The target is a DUF1540 domain-containing protein from Nocardia, or possibly one domain of it. The site considered here is mostly loops, including the N-terminus, with a short stretch of strand.

Target sequence: MTTMEMPHVSECTVNSCSYNHDGCHAYAINVTGQNGSADCTTFIPLATKGGLDTVTSMVGACQRTDCAHNVDLECTAAEIRVGPGSTDHAARCMTYAPR

The binder is a nanobody, starting from this sequence: ELQLVESGGGLVQAGGSLTVSCAASGRISDYHLMGWSRQAPGKERELVAGIFRSGRHLYADTVKGRFTISRDNAKNTLYLQMNSLKPEDTAMYYCAAIEVTSSGNLIIYWGQGTQVTVSG

In silico complex, binder last:
């Protein structure tokens, strides 16, 4: 029986995301992307803040199979950080580490 | 749409054990992550245990060593064995399934929950 560390979202600095109000309030995030980008696709660029009142978010799935932390679409890092993507209205996994 | 029905909740004394079950209307092996979350009154919903499709397990730090998640793919049933129960474990326990769509979205299916009450 193999037990993983729960891959917590320990920080999100993307203030334009509706889930981000003193950290990510989404239950789980998904990471995708192309061409060296690892994007948080759970990002919602609305003025309204939402999500769960208090939660430690986790990486639900990661489709960046070229990341050193990715095993079978699962993130094996104990924590990840989310930061600004290529624009102020995009979000990416800052912990992404291409193999 | 996947249907999830929890059962097995009840009242148990502190230090006791309880198994909750989740019967699924579809193949649980098709879902990226199957898991158990809990929510106490006035508290947030938190993931306590999960099984990825790969068979890898997750546990919240607050339940490690006391709770064991398992699945029976042939019966499409997810289990949570809870040992050494504490009053702090009192909560509604929800079964969840996470699907990853081809467009990169997560879809989360929830059951109705089963109440676990631990008396001190």
């Amino acid at each position: 029986m193999t037990t993983m560390e729960m891959p917590h979202v320990s920080e999100c600095t993307v203030n334009s995301c509706s889930y981000n109000h003193d950290g990510c309030h989404a239950y789980a995030i998904n990471v995708t992307g192309q061409n060296g980008s690892a994007d948080c696709t759970t990002f919602i660029p609305l003025a309204t803040k939402g999500g769960l009142d208090t939660v430690t978010s986790m990486v639900g799935a990661c489709q960046r199979t070229d990341c050193a932390h990715n095993v079978d679409l699962e993130c094996t890092a104990a924590e990840i950080r989310v930061g600004p993507g290529s624009t102020d209205h995009a979000a990416r996994c800052m912990t992404y580490a291409p193999r | 749409e996947l249907q999830l029905v929890e059962s097995g909740g009840g009242l148990v004394q502190a230090g006791g054990s309880l198994t909750v079950s989740c019967a699924a209307s579809g193949r649980i092996s098709d879902y990226h992550l199957m898991g158990w979350s809990r929510q106490a009154p006035g508290k947030e919903r938190e993931l306590v245990a999960g099984i990825f499709r790969s068979g890898r397990h997750l546990y919240a730090d607050t339940v490690k060593g006391r709770f064991t998640i398992s699945r029976d793919n042939a019966k499409n049933t997810l289990y949570l064995q809870m040992n050494s129960l504490k009053p702090e474990d009192t909560a509604m326990y929800y079964c969840a399934a996470i699907e990853v769509t081809s467009s990169g979205n997560l879809i989360i299916y929830w059951g109705q929950g089963t109440q676990v009450t631990v008396s001190g």

All structures and binding outcomes here are computed predictions, not laboratory measurements. Residues are numbered sequentially along each chain, not by an antibody scheme. Every edit is to the binder, and each design is built from, and compared with, the best design so far.

Q: What do L33W in CDR1 and R56Q in CDR2 do to the starting design?

A: Together they are predicted to diminish binding, and neither is kept. One adds a bulky ring and the other removes a positive charge, but neither this design nor the start is placed reliably on the target, so contacts cannot explain the result.

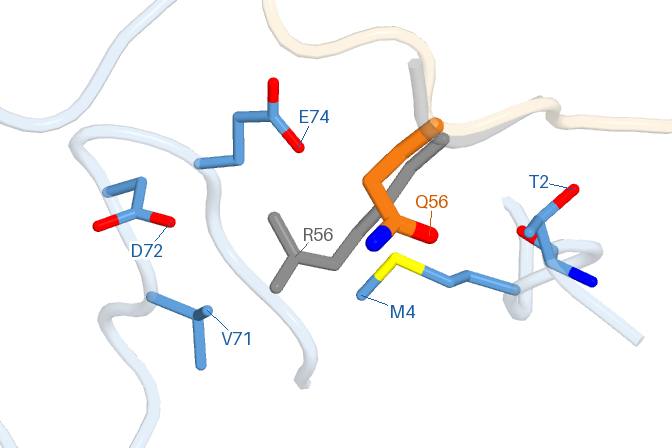
R56Q is shown with target T2, M4, V71 and E74, with the old side chain gray, the new one orange and target residues blue. Each close-up shows one of several predicted models, with close polar atoms joined by dashes; some don't hold up in repeat predictions, and the text doesn't count them.

Q: How does H32W in CDR1 fare?

A: It ranks worse, so the start remains the best design so far. Tryptophan is larger and less polar than histidine, but the binder's placement is still too uncertain to say which property matters.

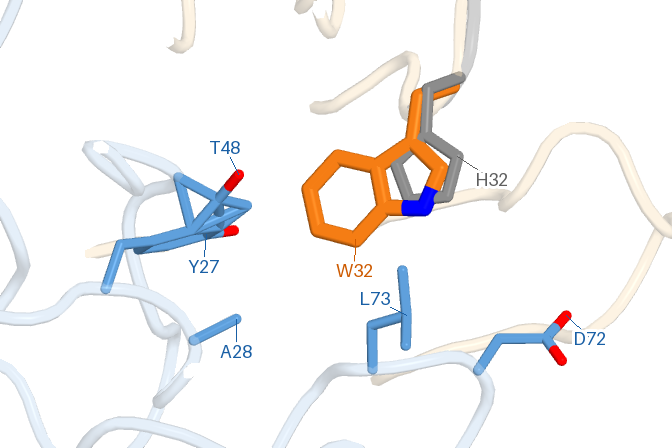
H32W, with the old binder laid onto the new pose, is shown with target Y27, A28, T48, D72 and L73.

Q: What comes of L58F in CDR2?

A: A large predicted gain, and the edit is carried forward. With leucine there is no dependable pose, whereas phenylalanine settles against target M4, M6, P7 and M58. Flexible methionines and a proline make good partners for a flat aromatic ring, which probably helps anchor the binder.

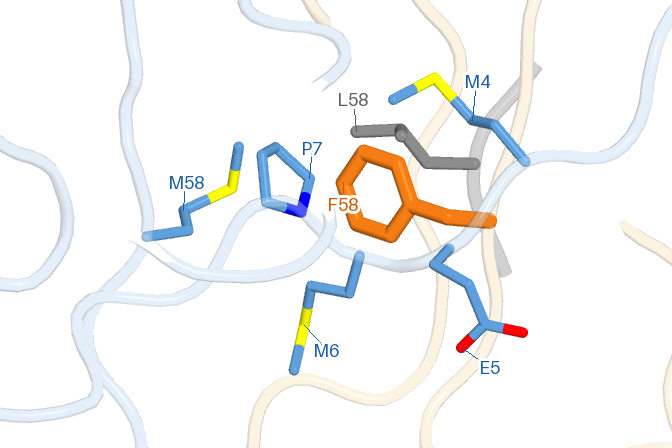
L58F is shown with target M4, M6, P7 and M58.

Q: What if H32F in CDR1 is paired with H57I in CDR2?

A: The pair is expected to hurt greatly and is dropped. Before the edits, binder H32 hydrogen-bonds to the backbone of target G60 and L73, while binder H57 lies along target M1 to T3, hydrogen-bonding to T3 and the T2 backbone. Afterwards the pose is uncertain. Neither new side chain can form hydrogen bonds, so either could contribute.

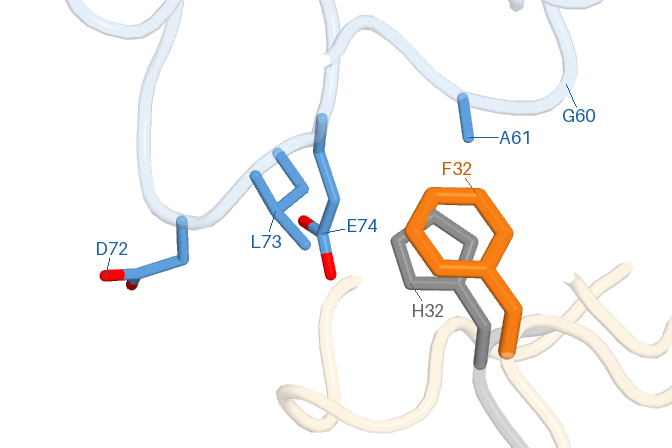
H32F is shown with target G60, A61 and L73.

Q: And H32V alone?

A: This design is predicted to bind more weakly, so histidine stays. Besides its hydrogen bonds, binder H32 rests against target A61 and L73, whereas valine only grazes target G60. Elsewhere, binder R45 loses its backbone bonds to target D53, T54 and V55, while binder G104 gains one to target T41. A short nonpolar side chain seems a poor match for the backbone groups that histidine reaches.

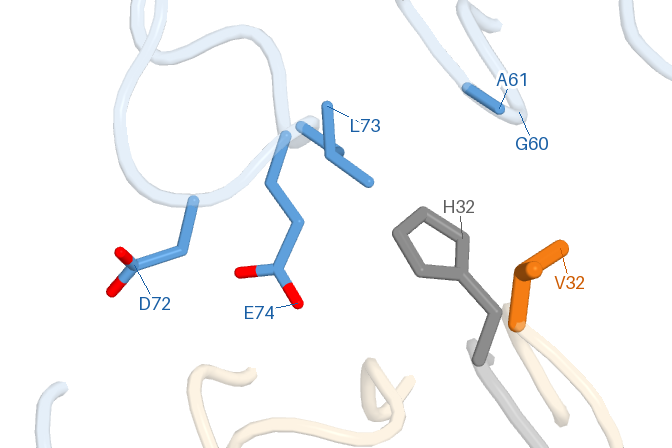
H32V is shown with target G60, A61 and L73.

Q: How do S54R and R56Y in CDR2 compare with the best design so far?

A: They rank far worse and are discarded. Binder S54 hydrogen-bonds to target E74, and binder R56 forms a salt bridge with that glutamate while touching target M4 and V71. The edited design has no reliable placement. An arginine at position 54 apparently cannot stand in for the original arrangement, though the edits' effects cannot be separated.

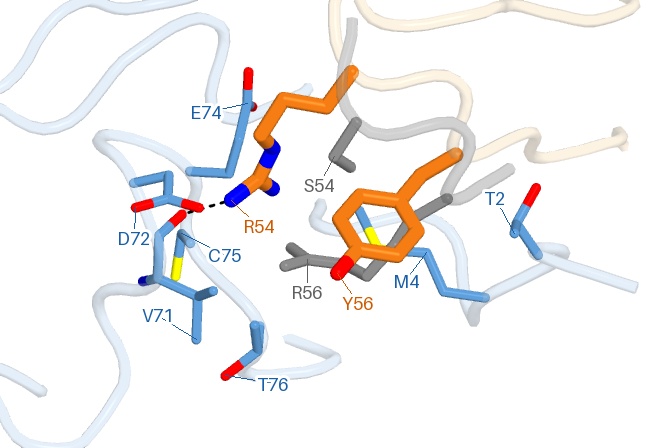
S54R and R56Y are shown with target T2, M4, V71 and E74.

Q: What happens when H32F comes with F52R in CDR2?

A: A large predicted loss follows, and neither edit stays. Binder F52 had rested against target M4 and E74, but now no trustworthy pose emerges. Putting a charge beside the methionine may be costly, as may losing the hydrogen bonds of binder H32.

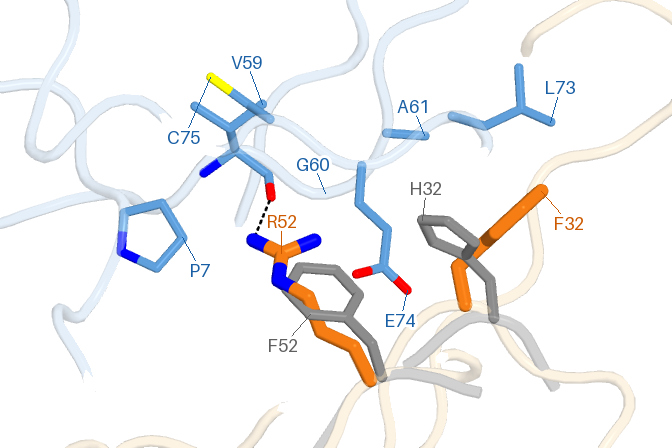
F52R and H32F are shown with target P7, G60, L73 and E74.

Q: What about H32Y with M34V, both in CDR1?

A: They are predicted to diminish binding sharply and are left behind. The pose again becomes uncertain. Tyrosine can hydrogen-bond but may be too long to meet target G60 and L73 as histidine does. Binder M34 has no consistent target contact, so any effect of valine there may act through the nanobody's own fold.

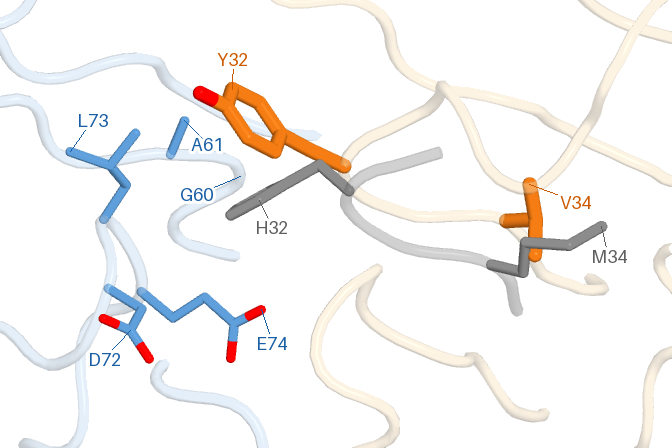
H32Y and M34V are shown with target G60, A61 and L73.

Q: What does F52Y do?

A: Predicted binding is essentially unchanged, and phenylalanine is retained. Tyrosine preserves the contacts with target M4 and E74, reaches target P7 and hydrogen-bonds to the backbone of target V59. The new bond may only repay the cost of taking the hydroxyl out of water.

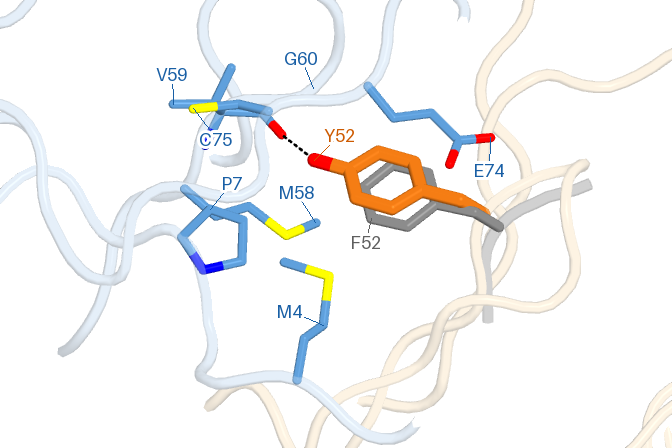
F52Y is shown with target M4, P7, V59 and E74.

Q: And F52Y together with H57I?

A: This combination ranks worse and is not kept. Binder Y52 still bonds to target V59. Isoleucine at 57 maintains the backbone pairing with target T2 and M4 and still touches M1, but loses histidine's packing and additional hydrogen bonds at T2 and T3. Since F52Y alone is neutral, H57I is the likely cause.

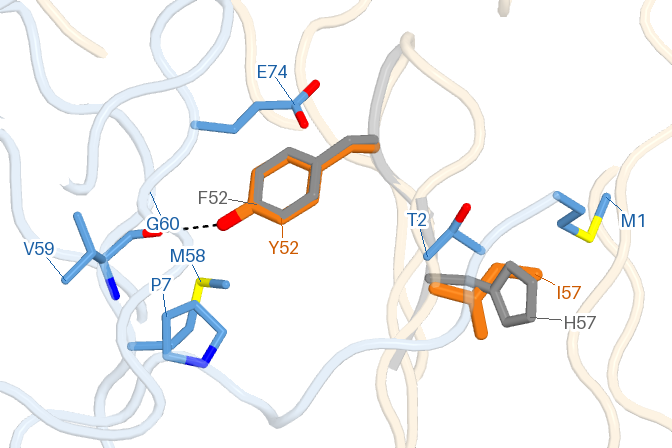
F52Y and H57I are shown with target M1, T2, V59 and E74.

Q: How does R56L fare on its own?

A: It is predicted to bind much more weakly, so arginine stays. The binder no longer has a well-defined position. Leucine could in principle offer nonpolar contact to target M4 and V71, but it cannot replace the salt bridge to target E74, suggesting that arginine's charge and reach matter here.

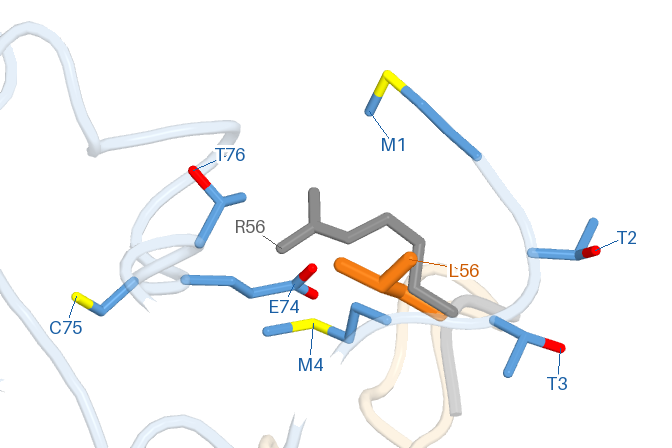
R56L is shown with target T2, M4 and E74.

Q: What is the effect of I98L and V100L in CDR3?

A: They are predicted to boost binding, and both are carried forward. At binder position 100, valine only brushes target A61 and Q63, while the longer leucine sits against A61 and L73. Position 98 trades packing against target Y27 for light contact with Y27, A28 and G60, and binder L106 now meets target G60. Better nonpolar coverage may explain the gain, but neither edit is tested alone.

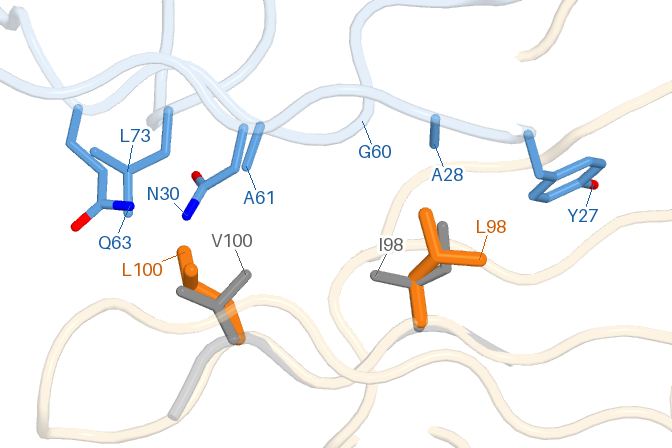
I98L and V100L are shown with target Y27, A28, A61 and L73.

Q: What follows from L33H in CDR1 with I108L in CDR3?

A: A predicted gain, making this the best design so far. The edited positions keep their partners, target M58 for 33 and target Y27 for 108, so direct contacts explain little. Elsewhere, binder F52 gains contact with target P7 and M58, the backbone of binder S54 bonds to target E74, and binder L47 leaves target T56. The pair may help CDR2 seat more closely.

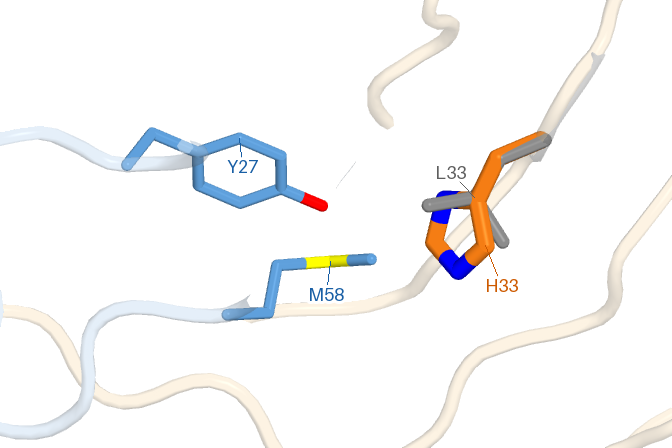
L33H is shown with target Y27 and M58.

Q: How does G35F in CDR1 work with H57I?

A: The design ranks far worse and is set aside. Glycine scarcely reaches target Y27, whereas phenylalanine presses against Y27 and M58, and binder S37 gains a hydrogen bond to that tyrosine. However, binder F52 loses target P7 and M58, binder R56 loses target T2, and I57 again lacks histidine's side-chain bonds. The added ring may crowd CDR2, but its share of the loss is unknown.

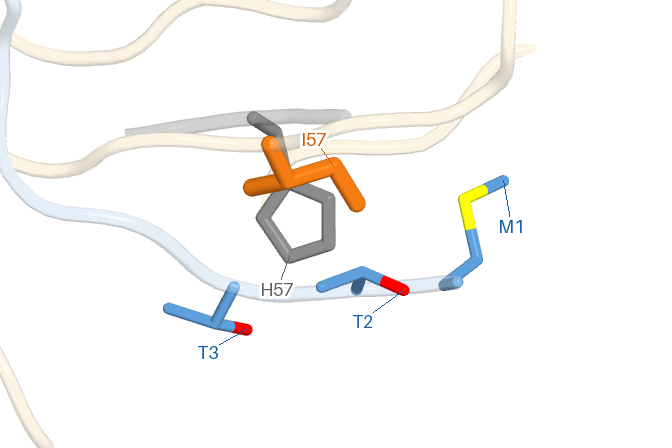
H57I is shown with target M1, T2 and T3.

Q: What does F58Y bring?

A: It ranks about the same, so phenylalanine remains. Tyrosine lies against the same target residues, M4, M6, P7 and M58, with no new hydrogen bond. The aromatic ring appears to be what this patch favors.

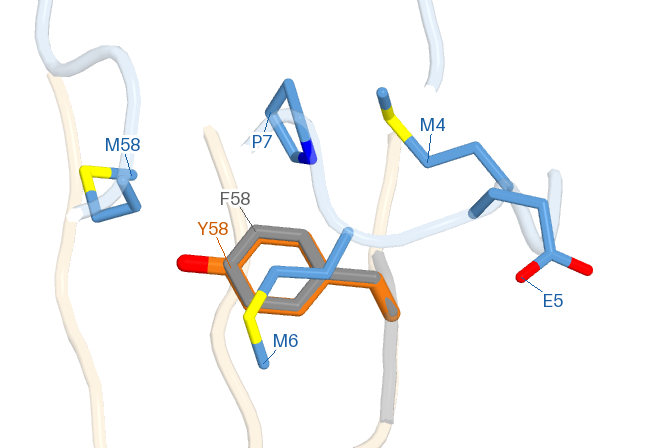
F58Y is shown with target M4, M6, P7 and M58.

Q: What do F52N and Y59H in CDR2 do?

A: They are expected to hurt severely, and neither is kept. Asparagine touches target M6 and E74 but gives up phenylalanine's contacts with M4, P7 and M58, while histidine loses tyrosine's contact with target T3. The pose shifts: binder H33 and R56 gain hydrogen bonds to target Y27 and E5 respectively, but binder E44 and R45 lose contacts along target T54 and V55. Reduced aromatic packing at either edited position could be responsible.

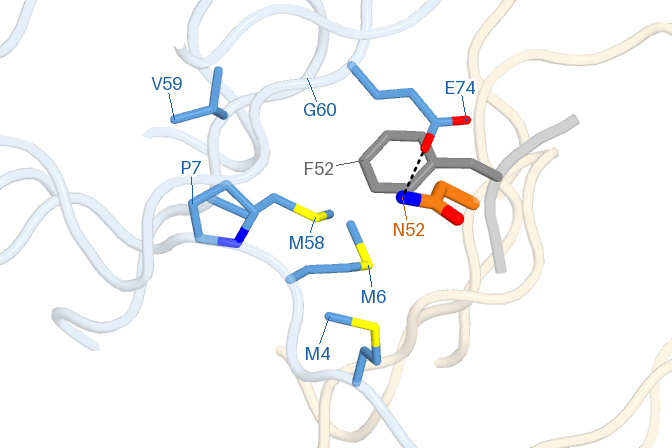
F52N is shown with target M4, M6, P7, M58 and E74.

The best design overall carries L33H, L58F, I98L, V100L and I108L. It ranks far better than the start, though its interface is predicted with only moderate confidence.

Final sequence: ELQLVESGGGLVQAGGSLTVSCAASGRISDYHHMGWSRQAPGKERELVAGIFRSGRHFYADTVKGRFTISRDNAKNTLYLQMNSLKPEDTAMYYCAALELTSSGNLILYWGQGTQVTVSG

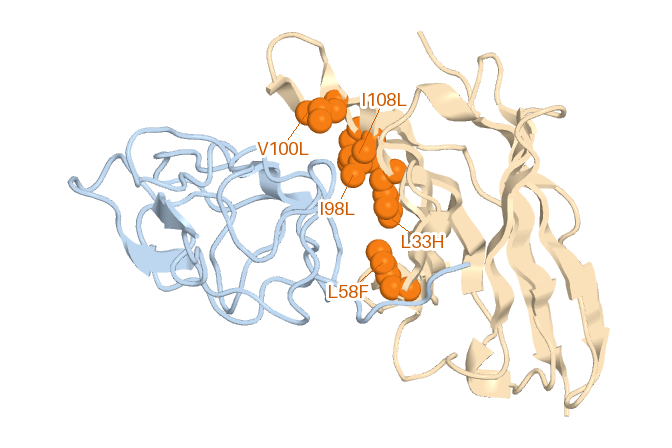
The final complex is shown with the target pale blue, the binder pale orange and side chains that differ from the start as orange spheres.

Against this target, the predictions favor aromatic rings at binder positions 58 and 52, facing target M4, P7 and M58, with phenylalanine and tyrosine ranking alike. Around them they favor specific polar partners: binder R56 and S54 for target E74, binder H32 for the backbone of target G60 and L73, and binder H57 along the target's N-terminus.

In CDR3, the favored design has leucines at 98 and 108 against target Y27 and at 100 against target A61 and L73. These, like binder H33 beside target M58, are supported only as paired edits. The modelled framework also takes part, with binder R45 pairing through its backbone with target D53 and V55, and binder K64 forming a salt bridge with target E5.

The predictions argue against replacing binder H32, R56 or H57 with nonpolar side chains and, less certainly, against losing the ring at 52 or adding bulk at 35. They favor extra packing where it leaves the existing hydrogen bonds and salt bridges intact.